# A nanobody against a bacterial nucleotidyl transferase domain

A surface that mixes greasy patches, exposed backbone and charges of both signs poses a hard problem in recognition. A binder must cover the nonpolar groups while replacing the hydrogen bonds that the polar ones make with water. Here the surface belongs to a polymerase nucleotidyl transferase domain-containing protein from an Actinomycetes bacterium, and the binder is a 119-residue nanobody.

Target sequence: MDAAIVVGLQKAKAAFPGADLIVFGSQARGSLRPGSDLDVCALFPTLTKDAFELAYDVSTEIHRHLDLALDVVVCDRQQFNARSQETWTLEYQIRAEGVIV

Starting nanobody: EVQLVESGGGVVQPGGSLRLSCAASGSTSSMIAMAWYRQAPGKQRELVALILRAGSTNSADSVKGRFTISRVNAKDTVYLQMNSLRPEDTALYYCYMDSYYGTSTVDYWGQGTLVTVSS

Numbering runs sequentially along each chain and follows no antibody scheme. All structures here are models, and every effect on binding is computed from them rather than measured. Each step mutates the incumbent, the best design so far, and is compared with it.

## CDR3 beside the target's L47 and A51

Step 1, T103Y, ranks level with the incumbent. The binder's T103, in CDR3, rests against the target's L47. Tyrosine keeps that contact and extends along the target loop to T48, K49 and D50. The wider footprint brings no predicted gain, perhaps because covering polar residues costs as much as it returns, and threonine stays.

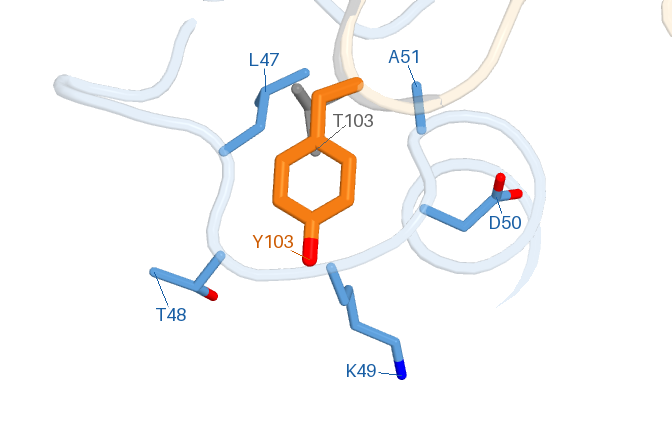
T103Y beside target L47, T48, K49 and D50, with the old side chain gray, the new one orange and the target's residues blue. Each close-up shows one of several predicted models, with close polar atoms joined by dashes; the discussion ignores those that don't recur across predictions.

Step 2, T103S, scores below the incumbent. Serine keeps the hydroxyl but lacks threonine's methyl group, and the model no longer places the binder reliably. Since threonine and tyrosine both reach the target's L47, the position seems to need some nonpolar surface to lay against that leucine.

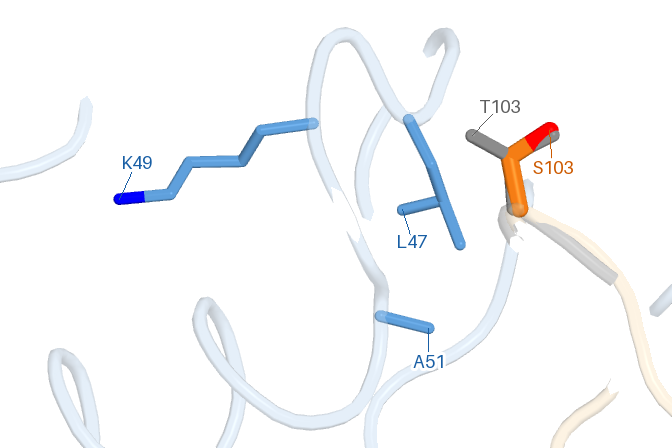
T103S with target L47, K49 and A51.

Step 3 combines Y100F and G102D, and ranks far worse. In the incumbent, the ring of CDR3's Y100 lies among the target's A51, F52, A55 and V74 and hydrogen-bonds to the V74 backbone, while G102 makes a backbone-to-backbone bond with A51. The variant has no dependable pose. Phenylalanine lacks the hydroxyl, and aspartate adds bulk and charge where the chains meet closely, so either could be responsible.

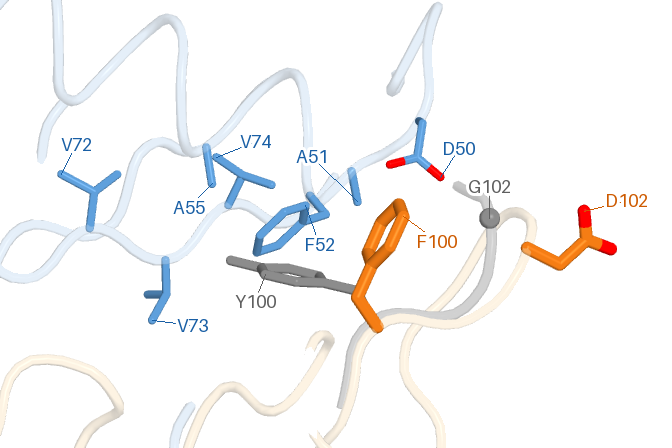
Y100F and G102D laid onto the earlier design's pose, near target A51, F52, A55 and V74.

## CDR1 and the target's L90

Step 4 pairs S29R with A33L, both in CDR1, and is predicted to stabilize the complex. The binder's S29 only grazes the target's F52, and the arginine finds no lasting partner in this model. A33 has no consistent contact, whereas leucine reaches the target's L90. Elsewhere, the binder's L50 leaves L90 and its S104 loses a hydrogen bond to the target's Q79. The new leucine pairing is a plausible source of the gain, though the mutations are not tested separately. Both enter the incumbent.

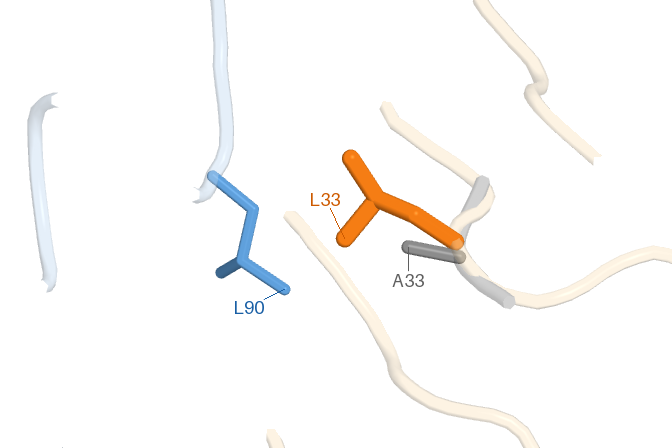
The A33L mutation beside target L90.

Step 5, L33I, is computed to be unfavorable. Isoleucine still touches the target's L90, so contacts alone do not explain the difference. It branches closer to the backbone than leucine does, which may give a poorer fit despite their equal size. Leucine is retained.

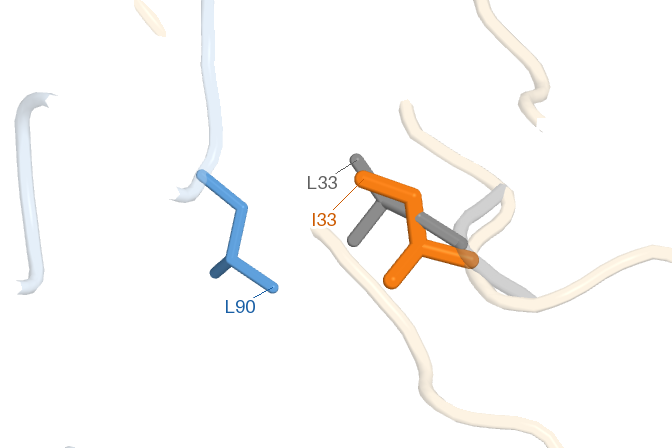
L33I next to target L90.

## The loops around the target's D71 and F52

Step 6, G55H, scores far below the incumbent. This CDR2 glycine makes glancing contact with the target's D37 and D71, and with histidine the binder's placement becomes uncertain. Its neighbors A54 and S56 bond to those aspartates, so a ring here may crowd the loop or disfavor a turn that glycine adopts easily.

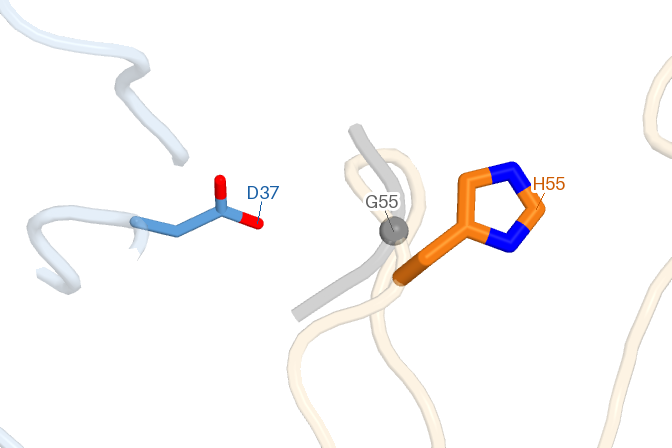
G55H near target D37.

Step 7 introduces S30I and Y100W, and is predicted to destabilize the complex severely. The binder's S30, in CDR1, and Y100 both lie against the target's F52, and the variant yields no trustworthy arrangement. Tryptophan is larger than tyrosine and may be unable to repeat the bond to the target's V74 backbone, but the added bulk of isoleucine could also be at fault.

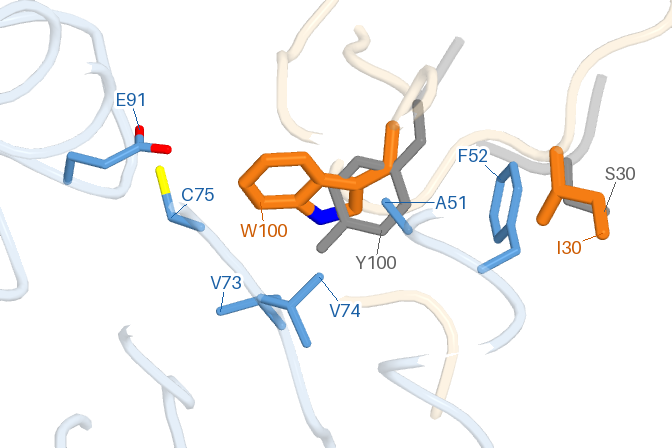
Y100W and S30I laid onto the earlier design's pose, with target A51, F52, V73 and V74.

Step 8, A54H, is computed to be about neutral. The backbone hydrogen bond from this CDR2 position to the target's D71 survives, and histidine adds side-chain contact with the same residue. The binder's K64 also no longer sits near the like charge of the target's R29. Neither change brings a net benefit, so alanine stays. The backbone seems to do the work here.

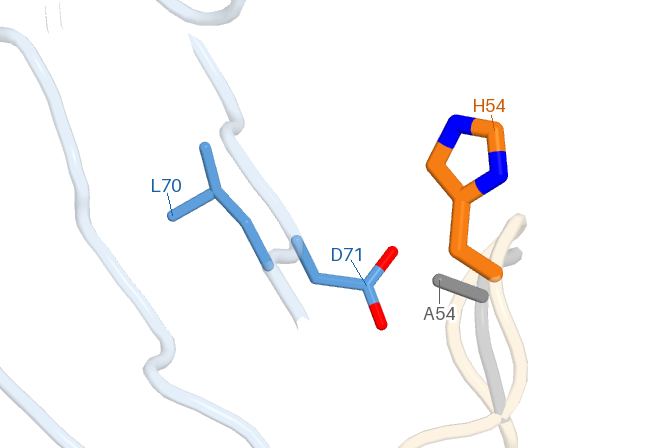
A54H beside target L70 and D71.

## The base of CDR3 and the target's R83

Step 9, Y96W together with D107Y, ranks far worse. The binder's Y96 hydrogen-bonds to the target's R83 and leans on its W88, while the binder's D107 forms a salt bridge with the same arginine. The mutations remove both a hydroxyl and a negative charge from these positions, and the model settles on no clear pose. Their separate costs are unknown.

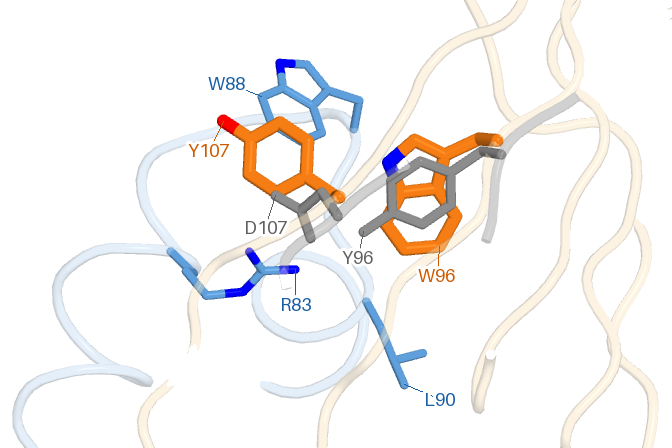
D107Y and Y96W with target R83, W88 and L90.

## The flanks of CDR2

Step 10, T57Y, scores below the incumbent. The binder's threonine brushes the target's R29, and tyrosine makes no persistent contact at all. So faint an interaction hardly explains the result, which may instead reflect how threonine supports the nanobody's own strand.

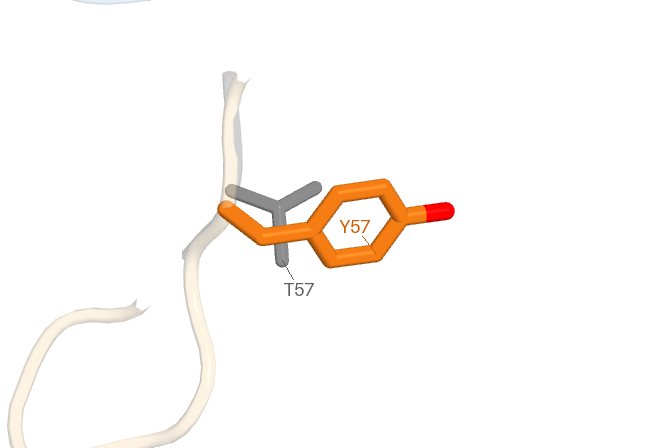
T57Y, with no target residue close enough to be drawn.

Step 11, R53W, is computed to be strongly unfavorable. The binder's arginine lightly touches the target's F52 and D71, and tryptophan keeps only the light touch on D71. The penalty is larger than these contacts suggest. A flexible positive side chain may suit the nearby aspartate better than a rigid, neutral ring does.

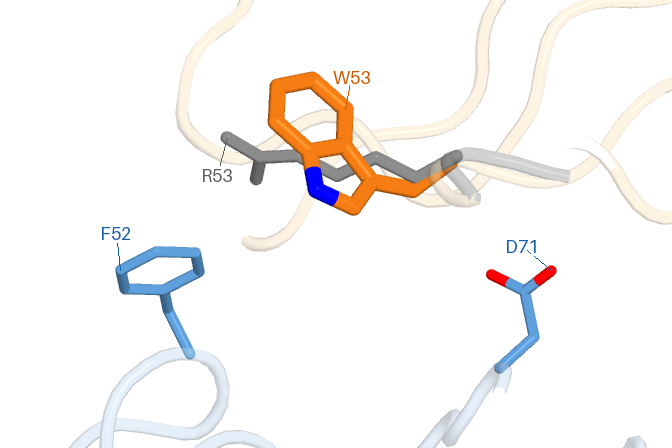
R53W near target F52 and D71.

## The CDR3 tyrosines at 100 and 96

Step 12, Y100N, is predicted to destabilize the complex greatly, and this time the position changes alone. Asparagine can form hydrogen bonds, but it is probably too short and polar to lie among the target's A51, F52 and V74 while reaching the V74 backbone. No reliable pose emerges. With steps 3 and 7, this is consistent with a site that needs both tyrosine's ring and its hydroxyl.

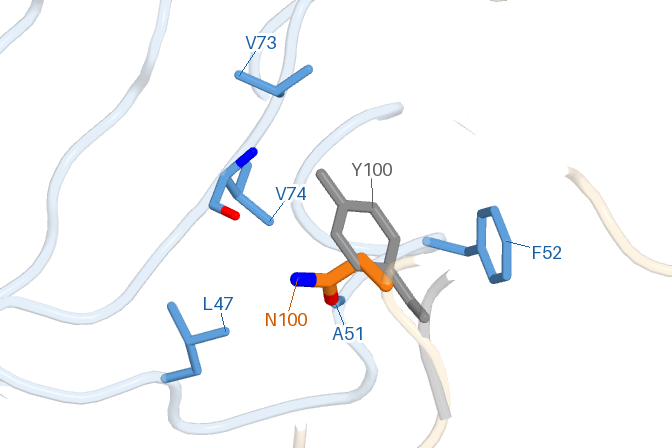
Y100N laid onto the earlier design's pose, among target A51, F52, V73 and V74.

Step 13, Y96T, ranks far worse, and the binder's position becomes doubtful. Threonine has a hydroxyl but holds it close to the backbone. It presumably cannot span the distance to the target's R83 or cover W88 as tyrosine does.

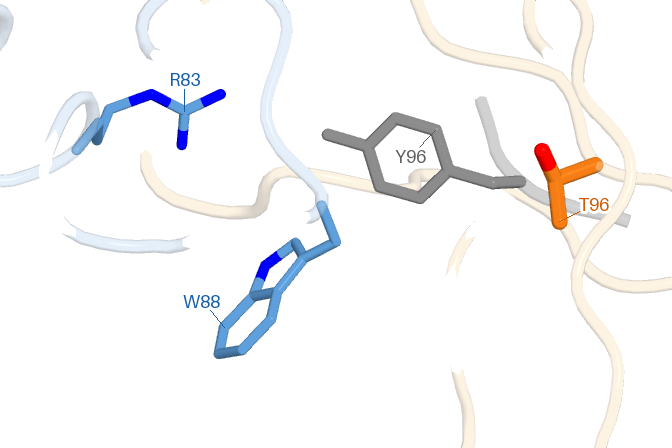
Y96T with target R83 and W88.

Step 14, Y96I, also scores far below the incumbent, again without a well-defined complex. Isoleucine offers nonpolar surface for the target's W88 but no partner for R83. Neither a short hydroxyl nor a greasy side chain substitutes here, which suggests that tyrosine serves by combining reach, a flat face and a polar tip.

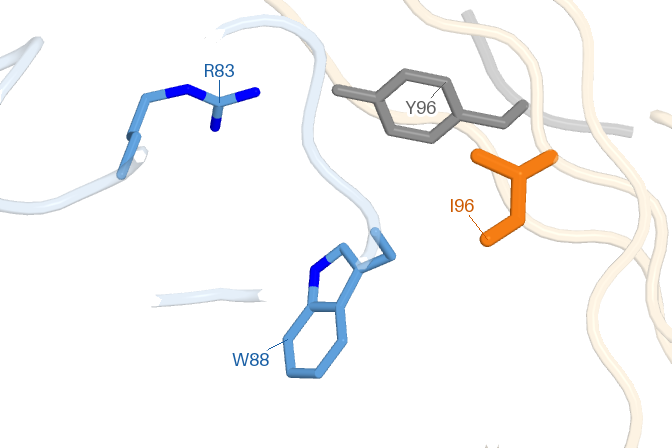
Y96I with target R83 and W88.

## Around the target's F52 and L90

Step 15 joins S30R and S99E, and is computed to be highly unfavorable. The binder's S30 sits against the target's F52, and S99 in CDR3 just grazes it. With both replaced, the model cannot dock the nanobody with any certainty. Long charged side chains may crowd this nonpolar ring, though the pairing leaves open which matters more.

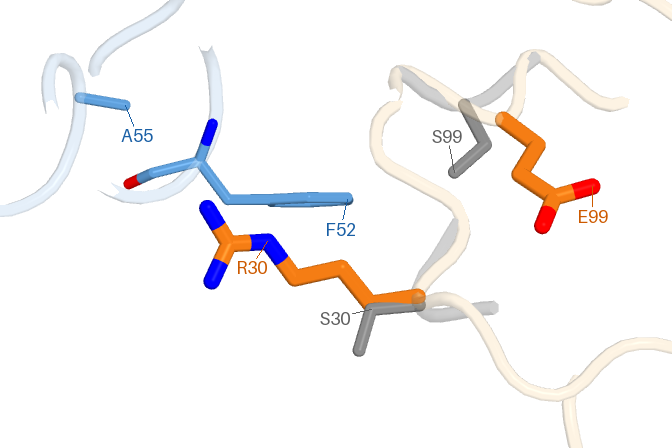
S30R and S99E laid onto the earlier design's pose, near target F52 and A55.

Step 16, L33P, ranks far worse and gives no credible pose. Proline lacks the reach that takes leucine to the target's L90. It also removes a backbone NH and restricts the chain, so it may distort CDR1 right beside the binder's I32, which contacts the target's V73.

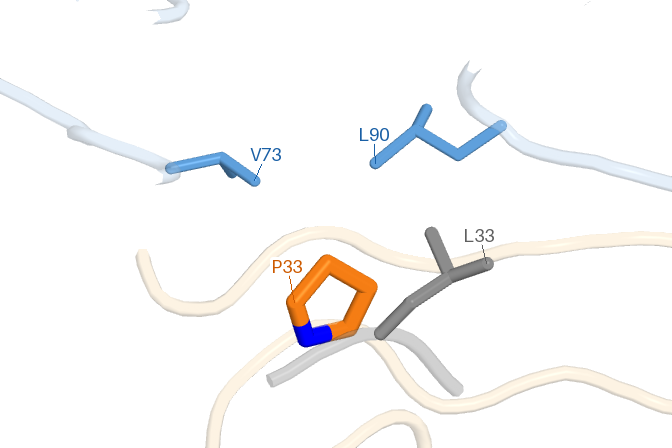
L33P with target V73 and L90.

Step 17, Y101R, scores above the incumbent and is carried forward. Neither residue at this CDR3 position holds a regular contact with the target, so the contacts offer no explanation. An effect on loop shape, or long-range attraction to acidic target residues, is possible but unproven.

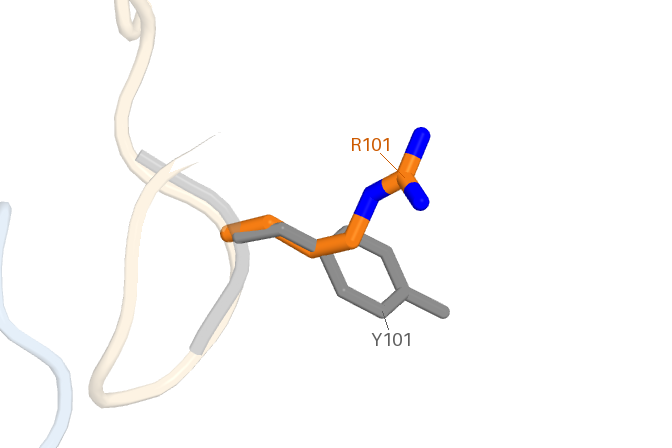
Y101R, with no target residue near enough to be shown.

Step 18, S30G, is computed to be unfavorable. In the incumbent the binder's serine only skims the target's F52, and glycine does the same. The cost may come from a more flexible CDR1, since the contacts show no clear loss. Serine remains.

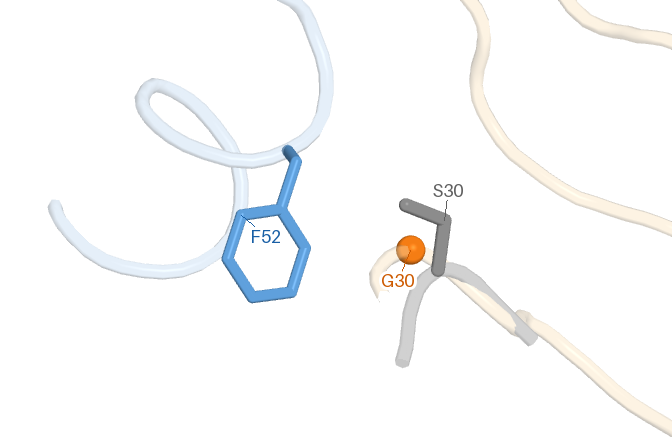
S30G beside target F52.

## Between the target's R83 and E91

Step 19, D98Y, is predicted to stabilize the complex substantially and becomes the incumbent. The aspartate, in CDR3, forms a salt bridge with the target's R83 but also lies close to the negative E91. Tyrosine hydrogen-bonds to both target residues and packs against both. Its neutral hydroxyl can donate to a carboxylate and accept from an arginine, so the likely explanation is that it relieves repulsion while adding buried surface. The binder's D107 still supplies R83 with a salt bridge.

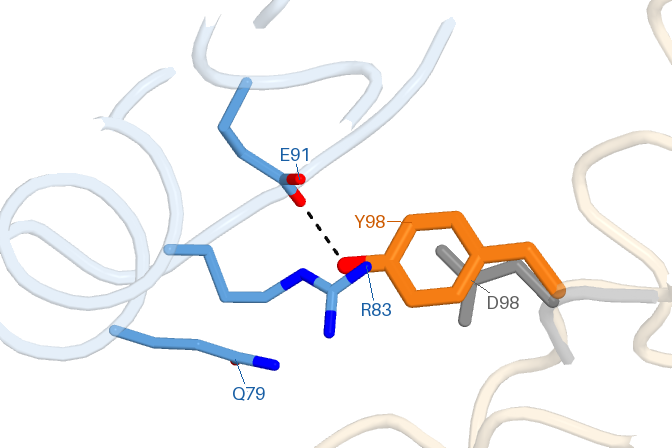
D98Y with target Q79, R83 and E91.

## The assembled interface

The best design carries S29R, A33L, Y101R and D98Y. It ranks far better than the starting nanobody, and its interface is modelled with confidence.

Final nanobody: EVQLVESGGGVVQPGGSLRLSCAASGSTRSMILMAWYRQAPGKQRELVALILRAGSTNSADSVKGRFTISRVNAKDTVYLQMNSLRPEDTALYYCYMYSYRGTSTVDYWGQGTLVTVSS

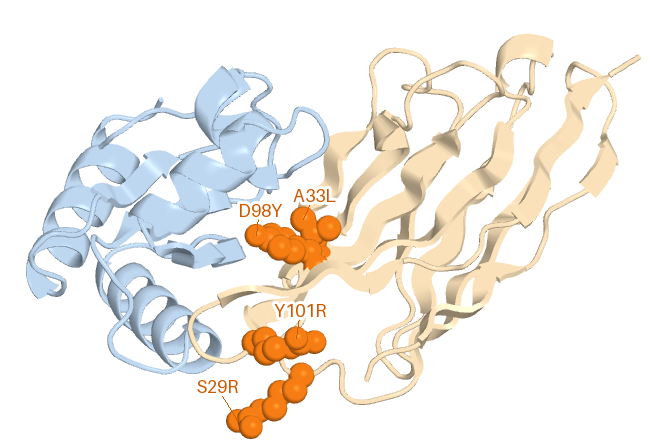
The whole final complex, with the target pale blue, the binder pale orange and the side chains that differ from the start as orange spheres.

The predictions favor tyrosine at three CDR3 positions. Y96 links the target's R83 and W88, Y98 lies against its oppositely charged R83 and E91, and Y100 covers the patch around its F52 while bonding to the V74 backbone. Close by, the binder's D107 pairs with R83, and its G102 meets the backbone of A51.

Nonpolar target residues appear to want well-fitted partners: leucine at binder position 33 for L90, and threonine or tyrosine at 103 for L47. Untested contacts complete the modelled surface, including the binder's I32 on the target's V73 and its framework Y37 and W109 on W88. CDR2 meets the target's D37, D39 and D71 through backbone hydrogen bonds and the hydroxyl of S56, and is favored with glycine at 55 and arginine at 53. Arginine is also preferred to tyrosine at binder position 101, for reasons that remain unclear. The binder's R29 lies against the target's F52 in the final model, but its own contribution is unknown.

The predictions argue against shrinking the binder's Y96 or Y100, placing an acid beside the target's E91, putting isoleucine or proline at binder position 33, or replacing the serine at 30. Extra bulk is no general remedy: rings at binder positions 53, 55 and 57 rank worse, and those at 54 and 103 add contact without predicted benefit. The rings favored on this target are those that cover its surface and also meet a hydrogen-bonding partner.